User: The target is a DUF6922 domain-containing protein: MLFDDWKDKDPLEVSPTLLWDYDLSTFDWEKGKVIVVQRIVERGWDNDFYAAMQLYGGLEAFIEIVKQVPYLNERDMNFVSKAFQIDLNDLQCYKNKQYREQLLNS

The starting minibinder is: MEVLDSDVFEVTLKSGSKYSIFIMLFKDDETGKHYLDLIIQSKDSDFFIKVRYDIDKKEPIPELGFEVDKDDSVEEVKKKVVKWLEENL

This is the structural model for those sequences.
């Protein structure tokens, strides 16, 4: 599994450039965890994944946050599904995509 | 999009270095174009590659210098990746 050695890494921080539009001195990392994880999936590097796993309590906790992300483009959606072995039907972003498609076809 | 094949696996090089590798081959249903998503992650160093590659360009992957064919399976891509790792790392 990608990043499953997260416990072996020295302390890391999520790259501030992923959150350029926020004032990080006042940012609530717990309330914003879904935004943080979405940005990491979209534009993050290896250290960003590790940092989020350290911050939010590990690989399994990270996966649970990924499930809550409301939008990913189709490529990133399938990436998290295949790389972390998440059923598409457990992803909120996939459910949202299907709902929008149903509305357009109704 | 249609995911044609995918795998996530580990490899240990002759040097003893360990890597986790993600491969996803997929097709855009609207255009028929073929794509590769590839991640190579070292377990022993800071080495990390994230490649999003258009197979239909028929050019070597800039980061790696080898080409992937639209008819390649994940196993064929895996062989190319492992060969590159052994030769360059």
């Amino acid at each position: 599994m990608l990043f499953d050695d997260w416990k072996d890494k020295d302390p890391l921080e999520v790259s501030p450039t992923l959150l350029w539009d926020y004032d990080l001195s006042t940012f609530d990392w717990e309330k914003g965890k879904v935004i943080v994880v979405q940005r990491i999936v979209e534009r993050g590097w290896d250290n960003d994944f590790y940092a989020a796993m350290q911050l939010y309590g590990g690989l399994e906790a990270f996966i649970e946050i990924v499930k809550q992300v409301p939008y990913l483009n189709e490529r990133d959606m399938n990436f998290v599904s295949k790389a972390f072995q998440i059923d598409l039907n457990d992803l909120q972003c996939y459910k949202n995509k299907q709902y929008r498609e149903q509305l357009l076809n109704s | 999009m249609e995911v044609l094949d995918s795998d996530v696996f580990e490899v240990t090089l002759k040097s003893g270095s360990k890597y986790s590798i993600f491969i996803m081959l997929f097709k855009d249903d609207e255009t028929g174009k073929h794509y590769l998503d590839l991640i190579i992650q070292s377990k022993d160093s800071d080495f990390f590659i994230k490649v999003r590659y258009d197979i239909d360009k028929k050019e070597p992957i800039p980061e790696l210098g080898f080409e992937v064919d639209k008819d390649d399976s994940v196993e064929e891509v895996k062989k190319k990746v492992v060969k590159w790792l052994e030769e360059n790392l």

Where do they meet?

Reply: The binder's strands lie across a mostly helical site. It includes the target's hydrophobic Leu2, Phe3, Trp45 and Phe79, positive Arg75 and Lys82, and negative Asp4 and Asp5. All structures and effects described here are computed predictions, not measurements.

User: Is the binder variant with Phe22→Ile and Arg52→Asn a downgrade from the start, our first reference?

Reply: Yes, a predicted downgrade. Binder Phe22, on strand 2, rests against target Phe79, Lys82 and Ala83. Binder Arg52, on strand 4, forms a salt bridge with target Asp76 but sits beside the like-charged Arg75. The variant cannot be placed reliably, and neither substitution can be blamed alone.

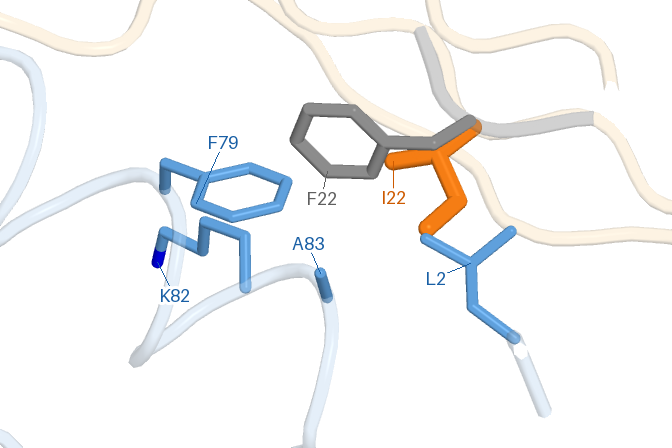
Phe22→Ile, overlaid on the earlier pose, with the old side chain gray, the new one orange, and target Leu2, Phe79, Lys82 and Ala83 blue. Only one of the repeated predictions is pictured each time, with dashes for its possible hydrogen bonds; the discussion ignores those that don't recur across predictions.

User: Does Ser20→Asn with Tyr35→Phe bring about stronger binding than the reference?

Reply: No, predicted binding weakens sharply. Binder Ser20, on strand 2, only grazes target Met1 and Leu2, as Tyr35, on strand 3, does target Arg75. One side chain grows and the other loses a hydroxyl. No dependable pose emerges, and such faint contacts don't explain the drop.

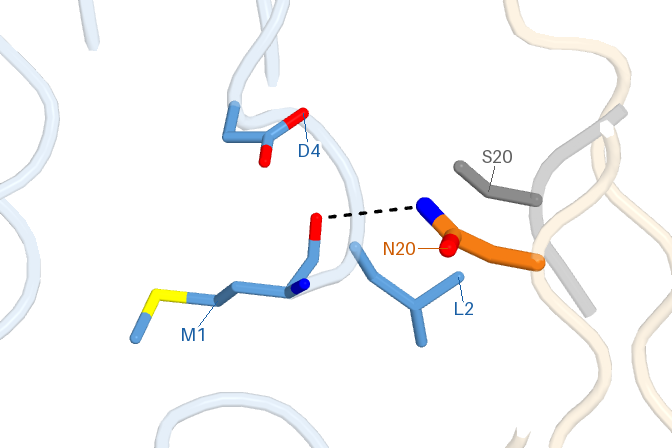
Ser20→Asn, with target Met1, Leu2 and Asp4.

User: What's the binding verdict on Ser20→Ala with Phe48→His?

Reply: Unfavorable: weaker predicted binding, with an uncertain pose. Binder Phe48, on strand 4, lies against target Phe3, Trp45 and Asp46. The more polar histidine may suit this largely aromatic patch less well, though losing the binder's Ser20 hydroxyl could also matter.

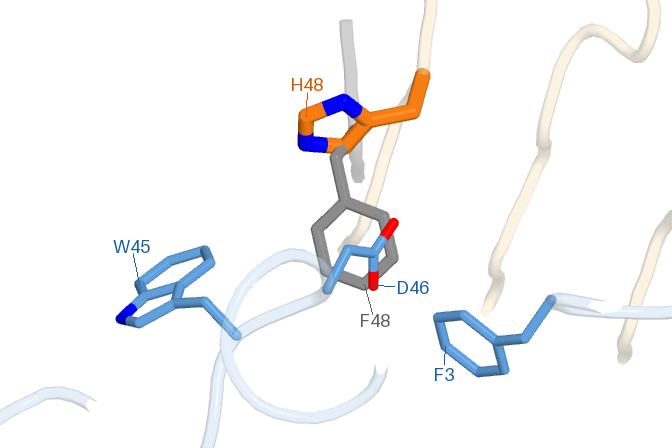
Phe48→His, with target Phe3, Trp45 and Asp46.

User: For Phe22→Leu, which way does binding move?

Reply: Steeply downward in the prediction, leaving no trustworthy placement. Leucine is still hydrophobic, so greasiness alone seems insufficient. The flat ring probably fits against target Phe79, Lys82 and Ala83 in a way a branched side chain cannot.

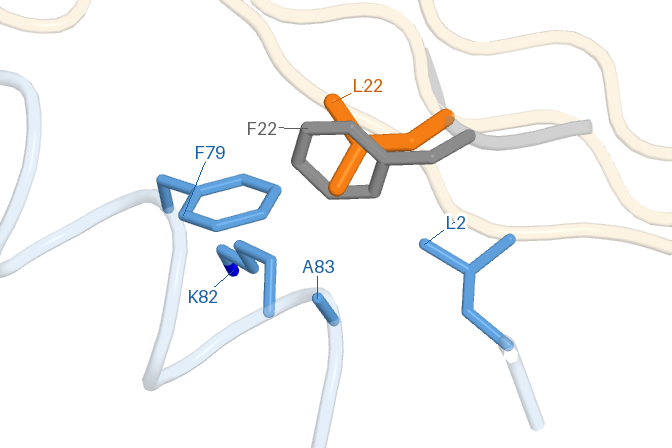
Phe22→Leu, with target Leu2, Phe79, Lys82 and Ala83.

User: Should I expect Pro62→Ala to boost binding?

Reply: No, expect a decline. Binder Pro62 sits in a loop without lasting target contact, and the variant's pose is unresolved, so contacts offer no explanation. Proline restricts the backbone and might help hold the binder's shape.

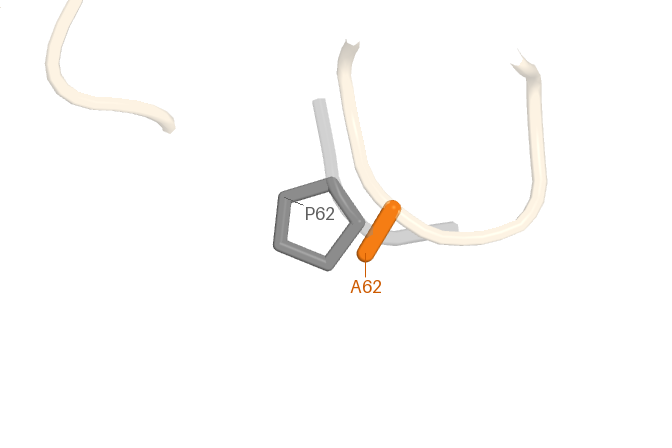
Pro62→Ala, with no target residue near enough to draw.

User: Should Arg52→Asp be considered a downgrade?

Reply: No, a predicted upgrade, and it becomes the reference. The binder gives up its salt bridge to target Asp76 and forms one with target Arg75, which it still touches. Turning repulsion from Arg75 into attraction probably outweighs the lost pairing.

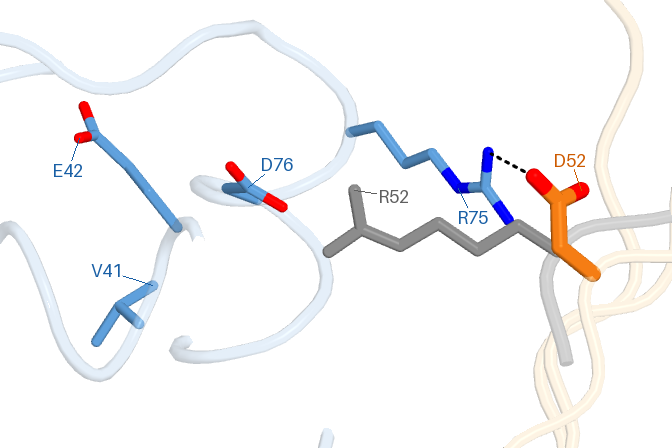
Arg52→Asp, with target Val41, Glu42, Arg75 and Asp76.

User: Does Phe22→Ile with Ser42→Val bind more strongly than this reference?

Reply: No, modelled binding is much weaker, with no reliable pose. In the reference, binder Phe22 touches target Leu2, Phe79, Lys82 and Ala83, while Ser42, on strand 3, merely brushes target Asp5. Losing the ring is a plausible cause, given the leucine result, but valine may contribute.

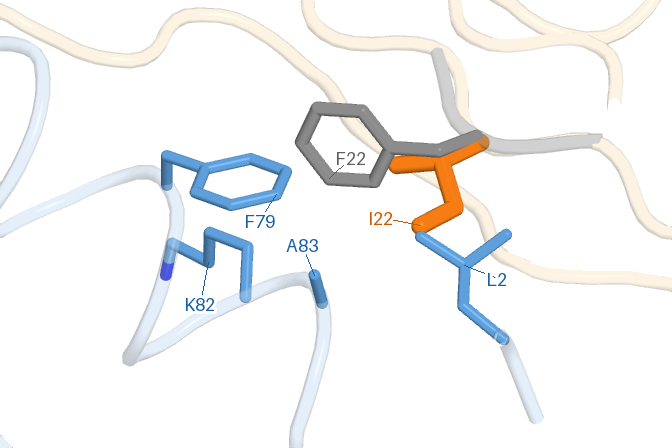
Phe22→Ile, overlaid on the earlier pose, with target Leu2, Phe79, Lys82 and Ala83.

User: What's the verdict on Val8→Ile?

Reply: Unfavorable: binding is predicted to weaken. Binder Val8, on strand 1, skims target Met1, Leu2, Lys82, Ala83 and Gln85. The larger isoleucine settles against Leu2, while binder Glu10 leaves the like-charged target Asp4 and hydrogen-bonds to the target's Met1 backbone. These changes look helpful and don't account for the decline.

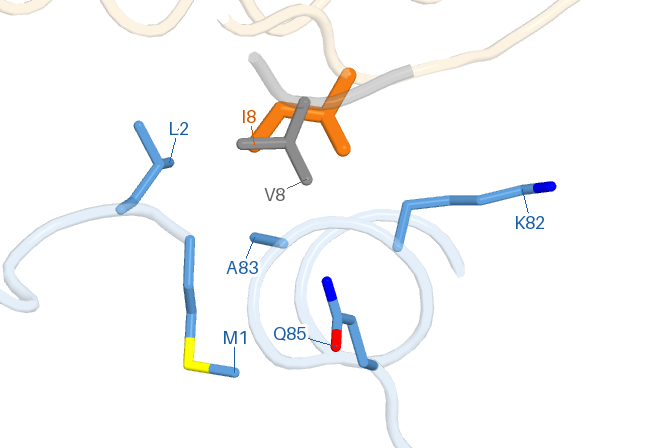
Val8→Ile, with target Met1, Leu2, Lys82, Ala83 and Gln85.

User: In which direction does Met1→His with Asp52→Tyr take binding?

Reply: Downward: computed binding deteriorates. In the binder's opening loop, Met1 touches target Glu74, Arg75 and Asn78; histidine keeps only Glu74, adding a hydrogen bond to it. Binder Tyr52 touches Arg75 without a salt bridge, and binder Lys50 now lies near that positive charge. Poorer charge matching may be responsible, though the substitutions aren't separated.

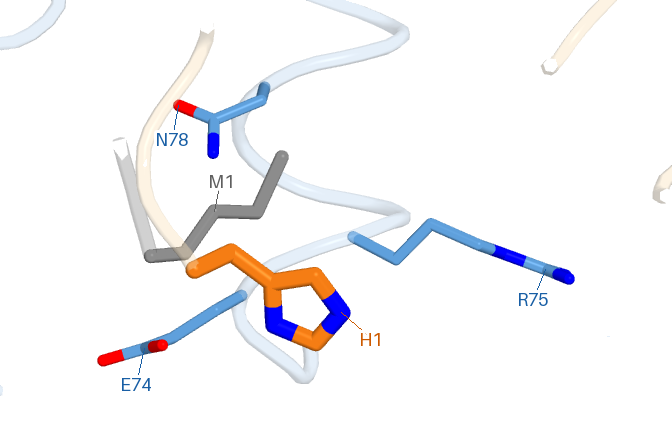
Met1→His, with target Glu74, Arg75 and Asn78.

User: Should I expect a boost from Phe22→Asp?

Reply: No, expect a large decline. The ring that meets target Leu2, Phe79, Lys82 and Ala83 gives way to a short, charged side chain, and no convincing pose remains. Despite the nearby lysine, burying a carboxylate against this mostly nonpolar surface is probably costly.

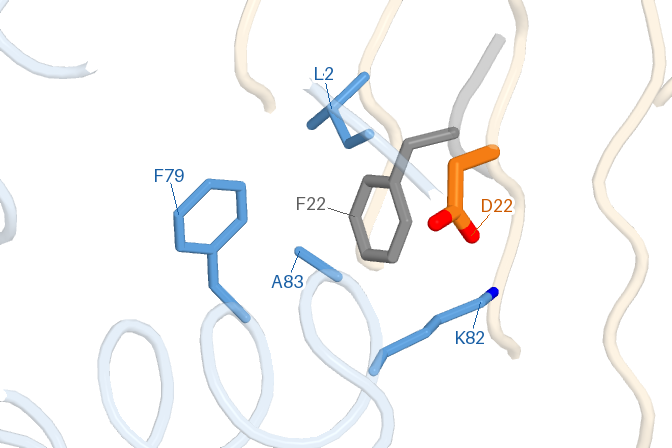
Phe22→Asp, with target Leu2, Phe79, Lys82 and Ala83.

User: Does Ser6→Thr count as a downgrade?

Reply: Yes, it is modelled as one. Either residue on binder strand 1 touches target Lys82. However, binder Phe22 loses target Ala83 and binder Lys43 no longer rests on target Asp5, although binder Glu10 escapes target Asp4's like charge. The added methyl may shift how the binder sits.

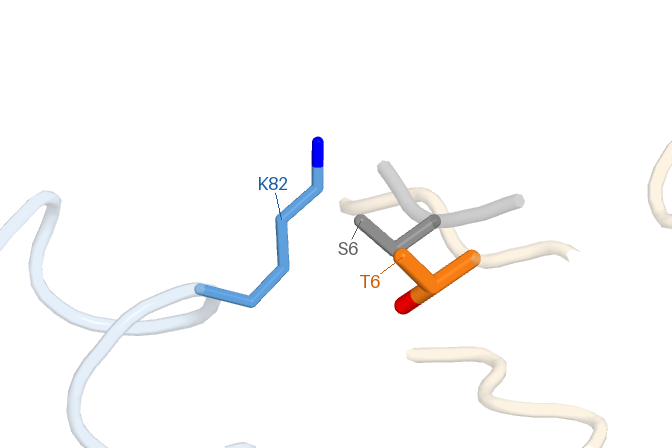
Ser6→Thr, with target Lys82.

User: Does Phe26→Asn with Asp52→Asn strengthen binding?

Reply: No, predicted binding weakens. Binder Phe26, on strand 2, leans on target Arg75, whereas Asn26 makes no consistent contact. Binder Asn52 still touches Arg75, but a hydrogen bond replaces the salt bridge. Binder Met1 also loses target Arg75 and Asn78, while binder Met24 gains target Phe79 and Lys82. Together the substitutions seem to loosen the hold on Arg75.

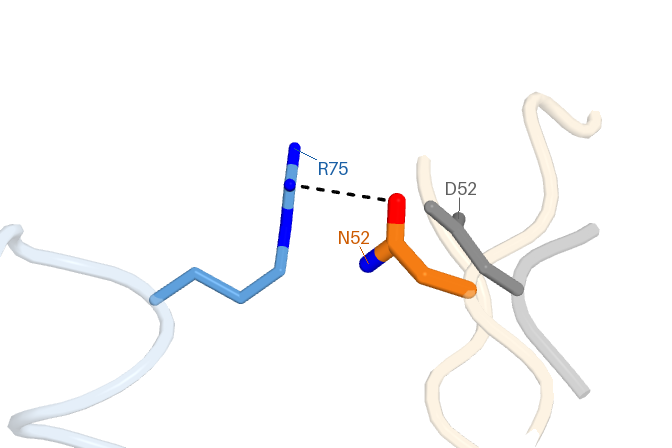
Asp52→Asn, with target Arg75.

User: What's the binding verdict on Ser20→Tyr?

Reply: Unfavorable: weaker binding is expected. Tyrosine presses against target Met1 and Leu2, which serine hardly reaches, and hydrogen-bonds to the target's Ala83 backbone. Among other shifts, binder Met1 loses its backbone hydrogen bond to target Glu74 and its contact with Asn78. The bulky ring may gain local contacts by displacing others.

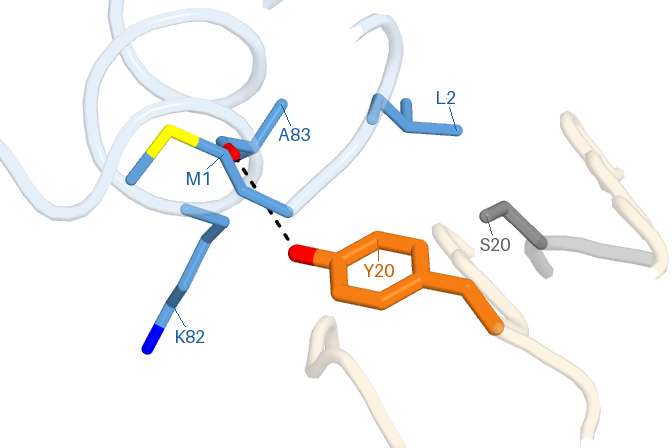
Ser20→Tyr, with target Met1, Leu2, Lys82 and Ala83.

User: Which way does binding go for Met1→His with Phe22→Trp?

Reply: Downward, according to the prediction. Binder His1 retains target Arg75 but loses Glu74 and Asn78. Binder Trp22 keeps target Phe79 and Lys82 but loses Leu2 and Ala83, while binder Ser6 gains hydrogen bonds to Asn78 and Lys82. The larger ring may fit less well, but its effect isn't isolated.

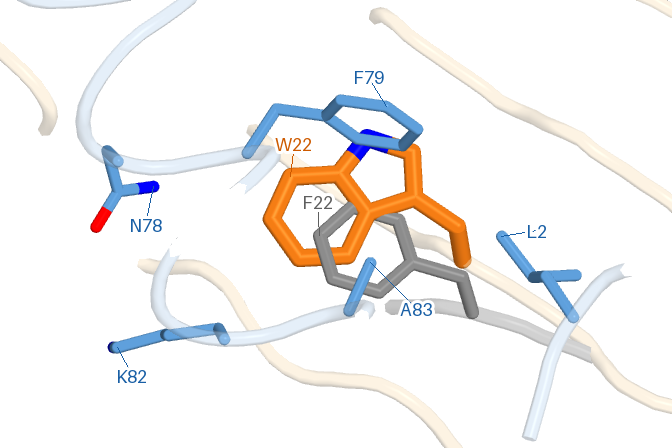
Phe22→Trp, with target Leu2, Asn78, Phe79, Lys82 and Ala83.

User: Should I expect Met1→Asp with Gln41→Leu to boost binding?

Reply: Yes, a large boost is predicted, and this variant becomes the reference. Binder Asp1 gives up target Glu74 and Asn78 and forms a salt bridge with Arg75, while binder Asp37 loses its own. On strand 3, Leu41 stays against target Phe3 but lacks glutamine's hydrogen bonds to the Phe3 backbone and target Tyr50. Binder Ser6 gains a hydrogen bond to target Asn78, and binder Val8 closes onto target Leu2 and Lys82. Both the charge pairing and a nonpolar partner for Phe3 could help; their shares are unknown.

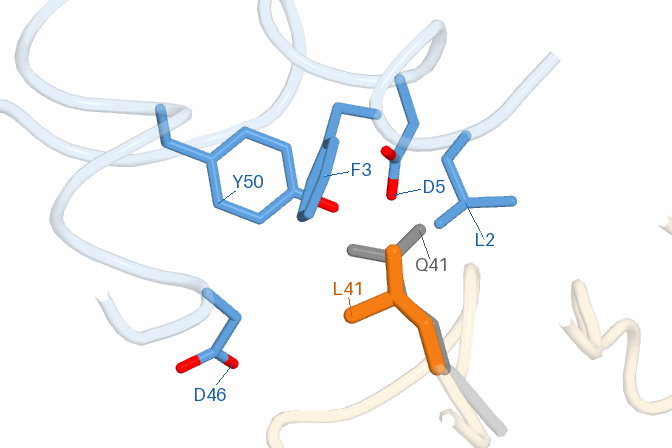
Gln41→Leu, with target Leu2, Phe3, Asp5, Asp46 and Tyr50.

User: Is Met24→Gln with Phe26→Tyr a downgrade from that reference?

Reply: No, essentially a lateral move in the prediction, so the reference stays. On strand 2, Met24 touches target Arg75 and Asn78, and binder Phe26 touches Arg75. Both replacements stay against Arg75, with glutamine hydrogen-bonding to its backbone and to Asn78, and tyrosine to Arg75 as well. Binder Asp1 no longer nestles against Arg75, and binder Val8 loses target Leu2. The new bonds may merely offset those losses and the cost of shedding water.

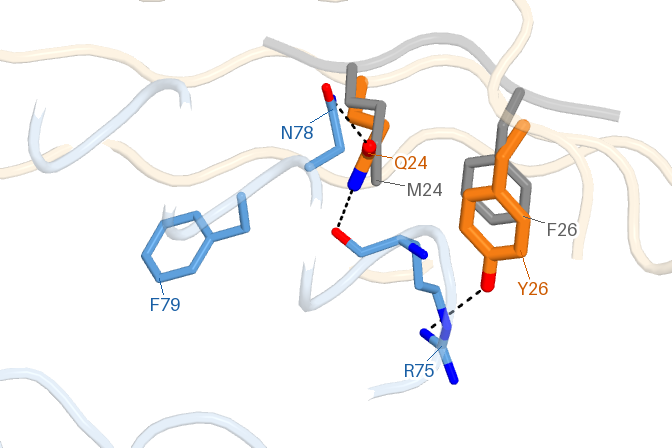
Met24→Gln and Phe26→Tyr, with target Arg75, Asn78 and Phe79.

User: Which design is best overall?

Reply: The one carrying Met1→Asp, Gln41→Leu and Arg52→Asp, which has a confidently modelled interface and is predicted to bind far better than the start: DEVLDSDVFEVTLKSGSKYSIFIMLFKDDETGKHYLDLIILSKDSDFFIKVDYDIDKKEPIPELGFEVDKDDSVEEVKKKVVKWLEENL

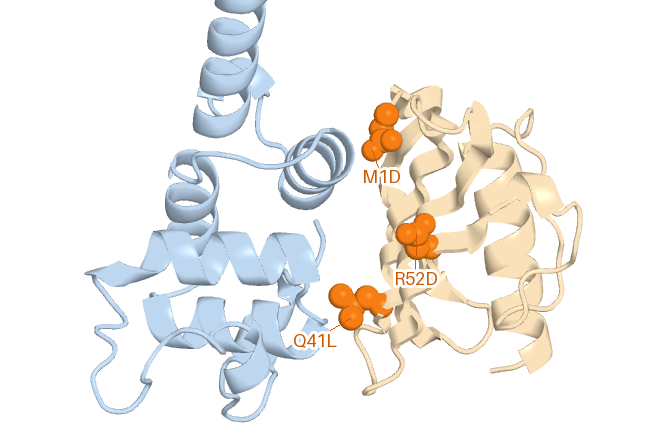
The final complex, with the target pale blue, the binder pale orange, and side chains that differ from the start as orange spheres.

User: What does this target want from a binder?

Reply: The predictions favor negative charge around target Arg75, from binder Asp52 and Asp1, with positions 24 and 26 lying against it. Methionine with phenylalanine serves there about as well as glutamine with tyrosine. Asp52 helps by itself, whereas Asp1 is supported only together with Leu41.

They also favor nonpolar partners for the target's aromatics: binder Phe22 and Ile39 on Phe79, binder Leu41 on Phe3, and binder Phe48 on Trp45. The case for Phe22 is clearest, since every variant replacing it fares worse. Polar links complete the modelled interface, including binder Ser6 to target Asn78 and binder Lys43 to target Asp4.

The predictions argue against arginine at binder position 52, extra bulk at 6, 8 or 20, and alanine in place of Pro62. Added contacts or hydrogen bonds alone are no assurance of stronger predicted binding.